User: The target is an LprI N-terminal domain-containing protein from Pseudoalteromonas: MRKISSAILCLSPLMVNANPIDVSLTDCSGLESFHPIDSKVYIQCLDSNIDMLRRYQQSWINKLLHDIEIIQEQTGNTQLMPIIKRAVVYQEQYMEDTCKWRYLYTLPNSIKASIVHKKCTVRMLTRHIEDLQMPY

The starting design is a 66-residue minibinder: QPLSASTARFMVRALKRFLREARADGDEEEMREVRAAMRAARRQLRAAKAAAGVDGPDPLERDDDD

The two are predicted to dock like this:
């Protein structure tokens, strides 16, 4: 009783309440450019947002896995965890290939291809975080 | 089209880093191009702050670069 109820973690819900779309990302839209110098600034802005989205994605995955561990302990159902872990792997693979073909389609314009790839990554990570935040 | 002050600050910071990299590489042409881009970015930062009604000293607005 004491160990389960008190320590776990009233603190965790505060992280759960963070707005996924409004994760304090930089607004990169005004920086879009295909000029060799200005495009580097834009790409760095996109990379910074991708790093933030990766941290949020991992936080929401960790919450899901923790909640499923609790369900497994309560019900004895050991089937959920493997399925959910596979779904996370499949999302990563889907995103990698989806953004890769958009990159390859845009070549030989390497600056534009890089931008297309990173914008695709931002979109896919954002959508996955939104899915992870759906109630269950 | 004016950038937000936050985005303009990000742009100036990124260009300052690129200038340090170009200097370390000894790439004089890239240094010149980055300095020109940085002057334009500082103009945008000043404009964004004026549009938002934000005044006061900002170290990122200084033209004083190495």
């Amino acid at each position: 009783m004491r160990k389960i109820s008190s320590a776990i973690l009233c603190l965790s819900p505060l992280m759960v309440n963070a707005n996924p779309i409004d994760v304090s990302l930089t607004d990169c839209s005004g920086l879009e450019s295909f000029h060799p110098i200005d495009s580097k600034v834009y790409i760095q802005c996109l990379d910074s947002n991708i790093d933030m989205l990766r941290r949020y994605q991992q936080s929401w995955i960790n919450k899901l896995l923790h909640d499923i561990e609790i369900i497994q302990e309560q019900t004895g159902n050991t089937q959920l965890m493997p399925i959910i872990k596979r779904a996370v792997v499949y999302q990563e693979q889907y995103m990698e290939d989806t953004c890769k073909w958009r990159y390859l389609y845009t070549l030989p314009n390497s600056i534009k291809a890089s931008i297309v790839h990173k914008k695709c990554t931002v979109r896919m990570l954002t959508r996955h975080i939104e899915d992870l935040q759906m109630p269950y | 089209q004016p950038l937000s002050a936050s985005t303009a600050r990000f742009m100036v910071r990124a260009l300052k880093r690129f200038l340090r990299e170009a200097r370390a590489d000894g790439d004089e042409e890239e240094m010149r191009e980055v300095r020109a881009a940085m002057r334009a970015a500082r103009r945008q930062l000043r404009a964004a702050k004026a549009a938002a009604g934000v005044d006061g000293p900002d170290p990122l607005e200084r033209d004083d670069d190495d």

Where do they meet?

Expert: On a mostly helical patch of the target. Binder L3, in a loop, rests on target G30. The binder's first helix lays T7, F10, M11, A14, L15, R17 and F18 across a surface that includes target L31, V41 and Q44, while E30 on its second helix forms a salt bridge with target K40. All structures and outcomes here are predictions, with no measurements behind them.

User: The first round swaps S6K and A40K into the binder, where neither old residue has a steady target contact. Do they make it less effective at binding?

Expert: No, it is predicted to be more effective, and becomes the baseline, the design that further swaps build on. K6 lies against target T26, while binder K40 finds no steady partner. Lysine's reach at position 6 may help, though the two swaps are not tested apart.

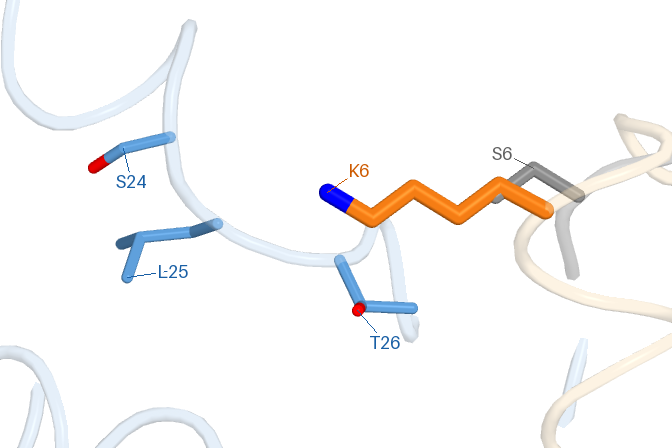
S6K beside target S24, L25 and T26, with the old side chain gray, the new one orange and target residues blue. Here and below, any dashes link polar atoms that lie close in one sampled model; a bond that most other predictions lack is treated as absent in the text.

User: Next come L3W, A14T and V34Y. L3 touches target G30, A14 meets target V41, and V34 grazes target I37. Does this variant outperform the baseline?

Expert: No, it is predicted to underperform badly, with no reliable placement on the target. Tryptophan may be too bulky against the glycine's backbone, but any of the three could contribute.

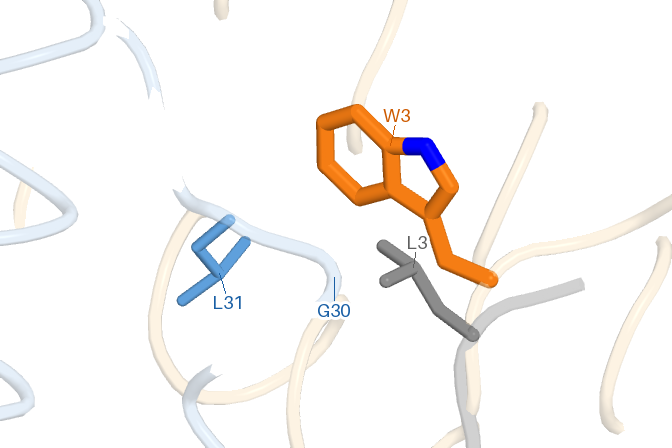
L3W laid onto the earlier design's pose, near target G30 and L31.

User: M11 sits against target L31 and V41, and E61 has no lasting contact. Report the expected outcome of M11V with E61D.

Expert: Likely comparable, so the baseline stays. V11 reaches both of those residues and D61 remains unengaged, suggesting that methionine's length is unnecessary.

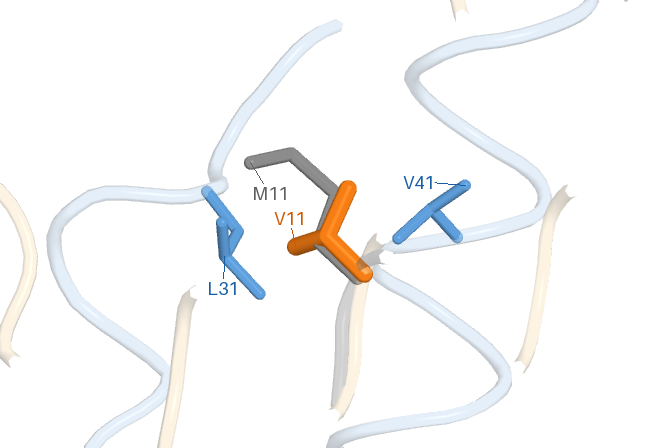
M11V with target L31 and V41.

User: K6 leans on target T26, and M11 on target L31 and V41. Is K6L with M11I an upgrade or a downgrade?

Expert: A large predicted downgrade, with no convincing complex. Leucine lacks lysine's charged tip beside a polar stretch of target, and isoleucine may fit awkwardly; either could be responsible.

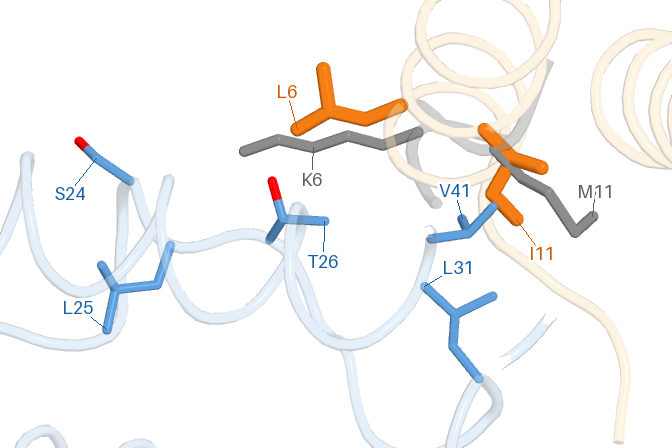
M11I and K6L with target S24, L25, T26, L31 and V41.

User: Is binding preserved with M11V alone, at that contact with target L31 and V41?

Expert: Yes, essentially preserved in the prediction, and the baseline keeps M11. Valine again holds both contacts, so this shorter nonpolar side chain seems sufficient.

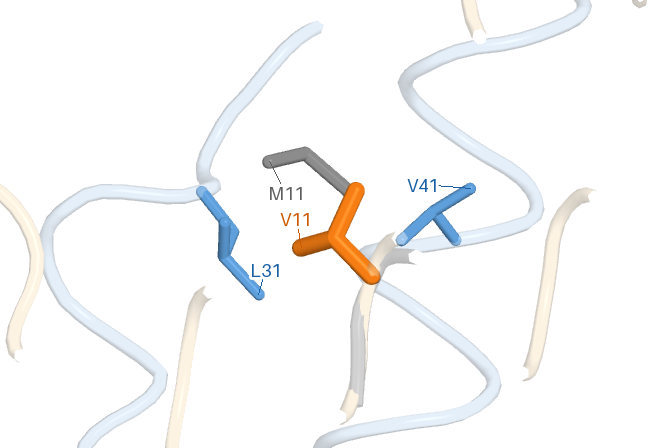
The single swap M11V, facing target L31 and V41.

User: L3 rests on target G30, and R17 hydrogen-bonds to target Q44. Is L3V with R17Y predicted to bind more strongly?

Expert: No, it appears to bind far more weakly, and no dependable pose emerges. Valine may fall short of the target, or tyrosine may fail to replace arginine's hydrogen bond.

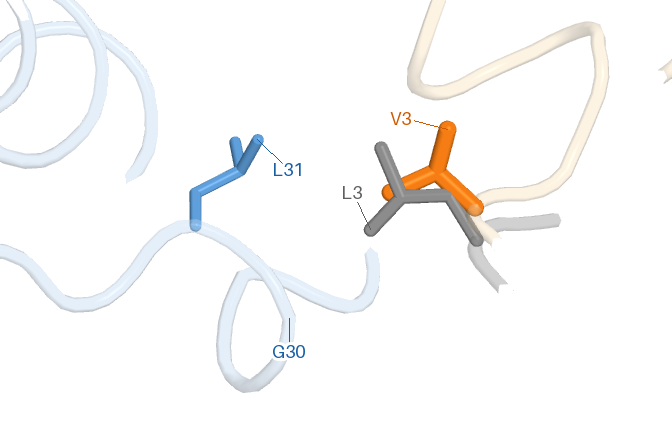
L3V near target G30 and L31.

User: Does L3R alone, replacing the leucine on target G30, make the binder less effective?

Expert: Yes, far less effective by prediction, without a well-defined complex. This isolates position 3, where a long, charged side chain probably suits the surface around target G30 and L31 poorly.

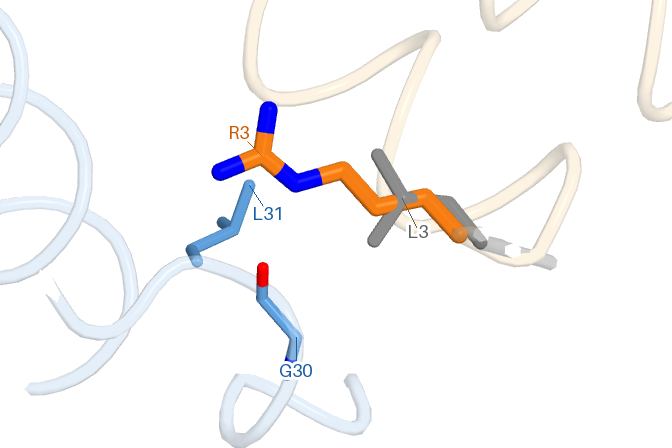
L3R overlaid on the earlier design's pose, beside target G30 and L31.

User: M11A trims the methionine lying on target L31 and V41. Does it outperform the baseline?

Expert: Yes, it is computed to outperform, and M11A is carried forward. Alanine only brushes those two residues, but binder V34 now settles against target I37. A small side chain may let the helices seat more snugly.

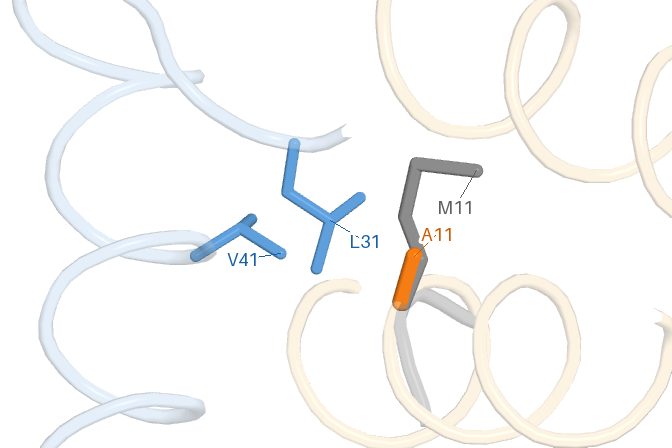
M11A opposite target L31 and V41.

User: A5 has no steady contact, A14 touches target V41, and E33 skims target I37. What is expected from A5V, A14T and E33L?

Expert: Likely improved binding, and all three join the baseline. T14 meets target V41 and Q44, binder L33 and A37 both engage target I37, and V5 stays free. Leucine plausibly suits that isoleucine better than charged glutamate does, and threonine may fill a gap, but no single swap can take the credit.

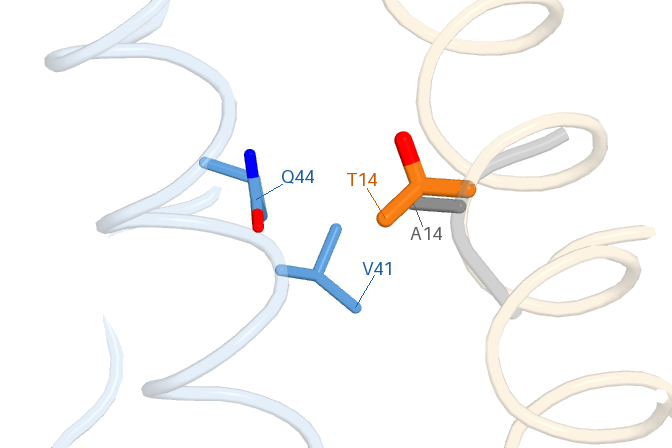
A14T with target V41 and Q44.

User: F10 nestles against target Q44, C45 and S48. Is F10W an upgrade or a downgrade?

Expert: A steep downgrade, as modelled. W10 keeps target Q44 and C45 but trades S48 for L31 and V41. Meanwhile binder K6 loses target T26, and binder T14 loses target V41. The larger ring seems to gain contacts at its neighbours' expense.

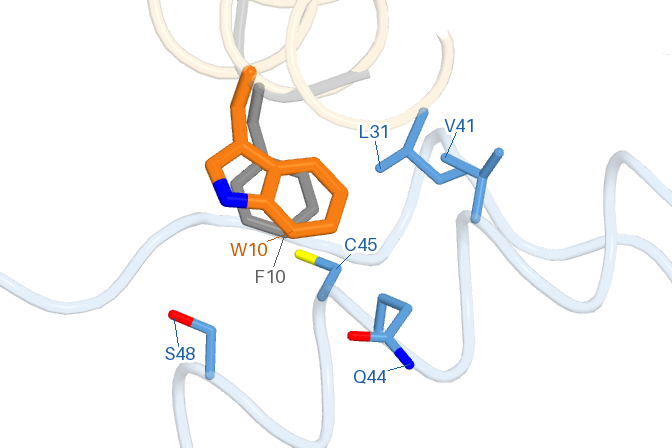
F10W among target L31, V41, Q44, C45 and S48.

User: This round pairs the same F10W swap with L15Y, whose leucine touches target V41. Is binding preserved?

Expert: No, predicted binding is greatly reduced, and the binder has no clear placement. Enlarging two residues on one helix face probably crowds the interface.

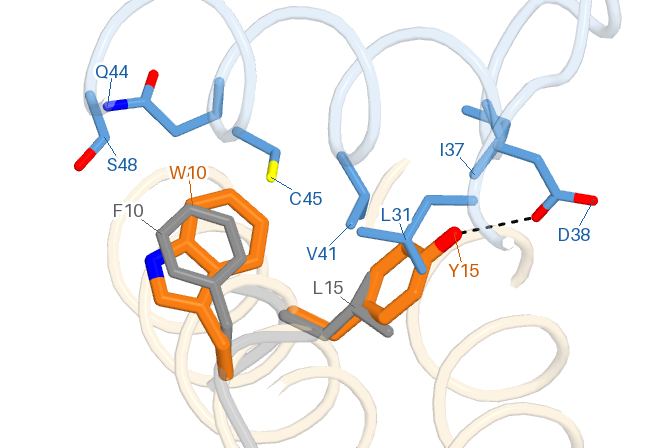
F10W and L15Y with target residues including L31, I37, V41 and Q44.

User: In the baseline, L3 now touches target G30 and L31, R17 bonds to target Q44, and binder K40 forms a salt bridge with target D38. Are L3Y, R17Y and K40N together predicted to strengthen binding?

Expert: No, binding appears far weaker, with no trustworthy pose. The swaps put a nonpolar contact, a hydrogen bond and a charge pair at risk together, so the cause is unresolved.

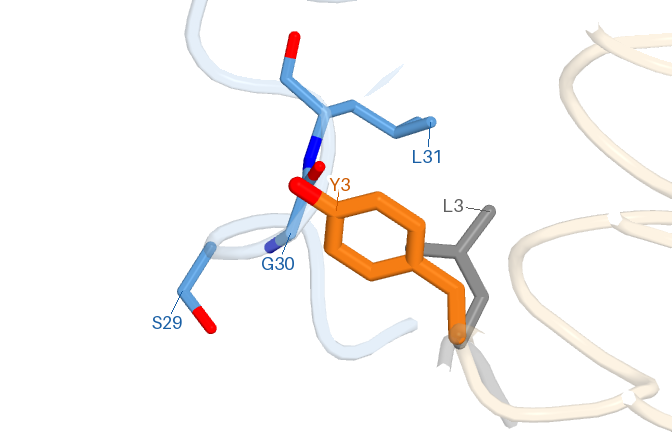
L3Y placed on the earlier design's pose, near target S29, G30 and L31.

User: F18 covers target K40, V41 and Q44, while K49 has no regular partner. Do F18L and K49R make the binder less effective?

Expert: No, it is predicted to be about equally effective, and the baseline stands. L18 retains only target K40, and binder A37 leaves target I37. Those lost contacts appear dispensable here.

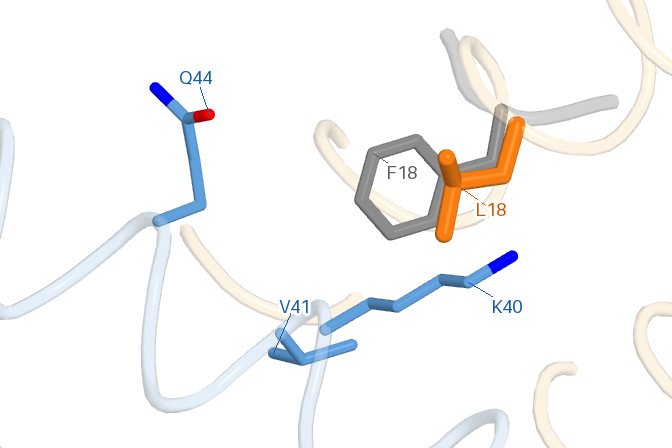
F18L beside target K40, V41 and Q44.

User: Now F18L comes with T14D, replacing the threonine on target V41 and Q44. Does that outperform the baseline?

Expert: No, it is expected to underperform by a wide margin. D14 keeps only target Q44, and L18 only target K40. Binder L3 also loses target L31, and binder A37 loses target I37. Since F18L is tolerated alongside K49R, suspicion falls on aspartate's charge beside nonpolar target V41.

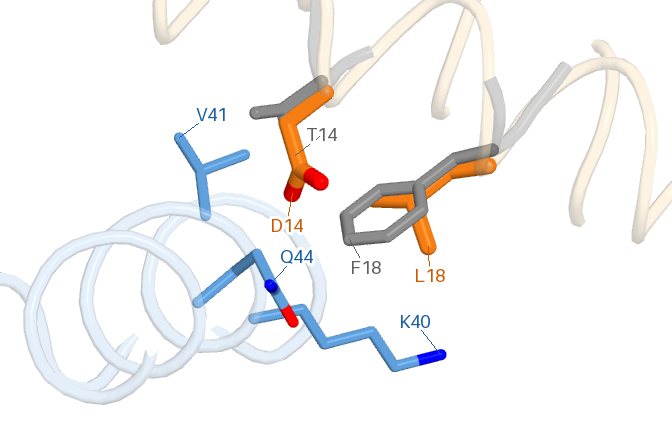
F18L and T14D with target K40, V41 and Q44.

User: A11 makes only glancing contact with target L31 and V41. Give the expected outcome of A11I.

Expert: Likely severely impaired, with no credible bound arrangement. Size alone cannot explain it, since methionine and valine both fit in an earlier baseline. Isoleucine's stiff branch combined with one more carbon than valine may be hard to accommodate.

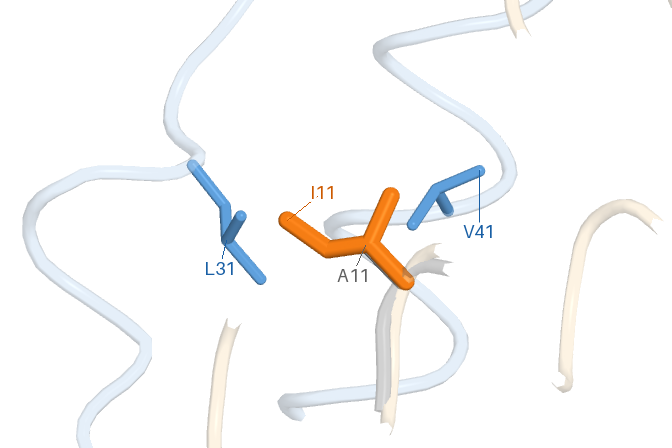
A11I facing target L31 and V41.

User: L15 presses on target V41. Is L15G an upgrade or a downgrade?

Expert: A major computed downgrade, leaving the binding position uncertain. Glycine removes the nonpolar side chain and may also loosen the helix.

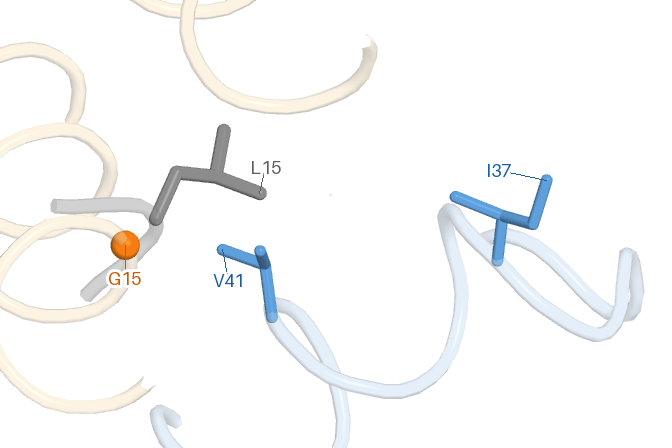
L15G near target I37 and V41.

User: F10 contacts target Q44, C45 and S48, binder K40 pairs with target D38, and A50 has no steady contact. Does binding survive F10V, K40R and A50E?

Expert: It is predicted to drop sharply. V10 merely grazes target T26, whereas R40 keeps the salt bridge and E50 stays unengaged. Losing the phenyl ring is the likeliest cause, though it is not isolated.

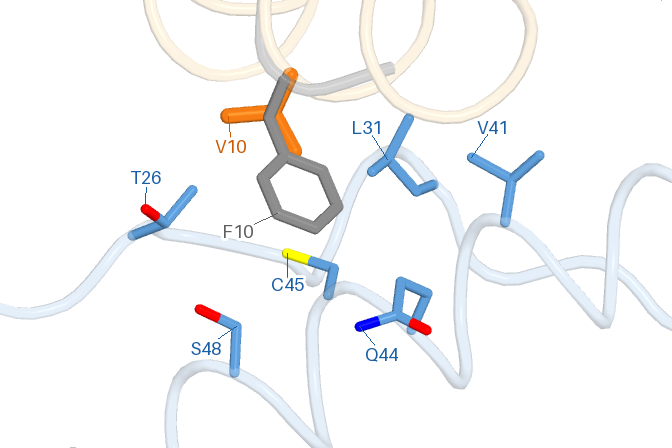
F10V with target residues including T26, Q44, C45 and S48.

User: F10P replaces that same ring on target Q44, C45 and S48. Is it predicted to bind more strongly?

Expert: No, it appears to bind more weakly. The binder adopts a different pose, with P10 against target R54 and Q58. Proline removes the ring and may distort the helix, which could explain the move.

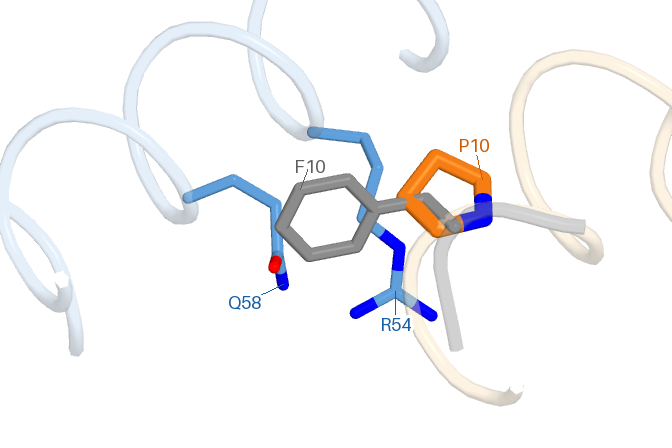
F10P with the old binder laid onto the new pose, near target R54 and Q58.

User: Which design ranks best overall?

Expert: The one carrying A5V, S6K, M11A, A14T, E33L and A40K, which has a confidently modelled interface and is predicted to bind far better than the start: QPLSVKTARFAVRTLKRFLREARADGDEEEMRLVRAAMRKARRQLRAAKAAAGVDGPDPLERDDDD

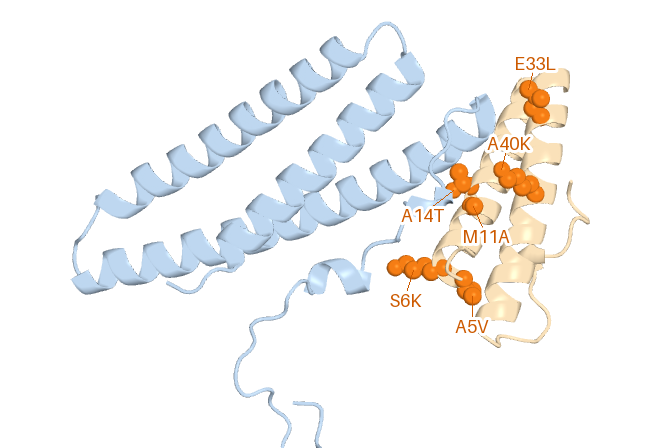
The whole final complex, with the target pale blue, the binder pale orange and side chains that differ from the start as orange spheres.

User: What does this target want from a binder?

Expert: The predictions favor closely sized nonpolar side chains: leucine at binder position 3 on target G30 and L31, phenylalanine at 10 against target Q44, C45 and S48, and leucine at 15 on target V41. Alanine does best at 11, threonine fits at 14, and 18 accepts phenylalanine or leucine. Binder L33, V34 and A37 cover target I37.

Around that core, the favored design has polar links. Binder K6 hydrogen-bonds to the backbone of target S24 and L25, T7 to that of target D27, and R17 to target Q44. Binder E30 and K40 pair with target K40 and D38, respectively.

The predictions argue against arginine at 3, tryptophan or proline at 10, isoleucine at 11 and glycine at 15. Less certainly, because the swaps come in combination, they also disfavor valine or aromatic rings at 3, valine at 10, aspartate at 14 and tyrosine at 17.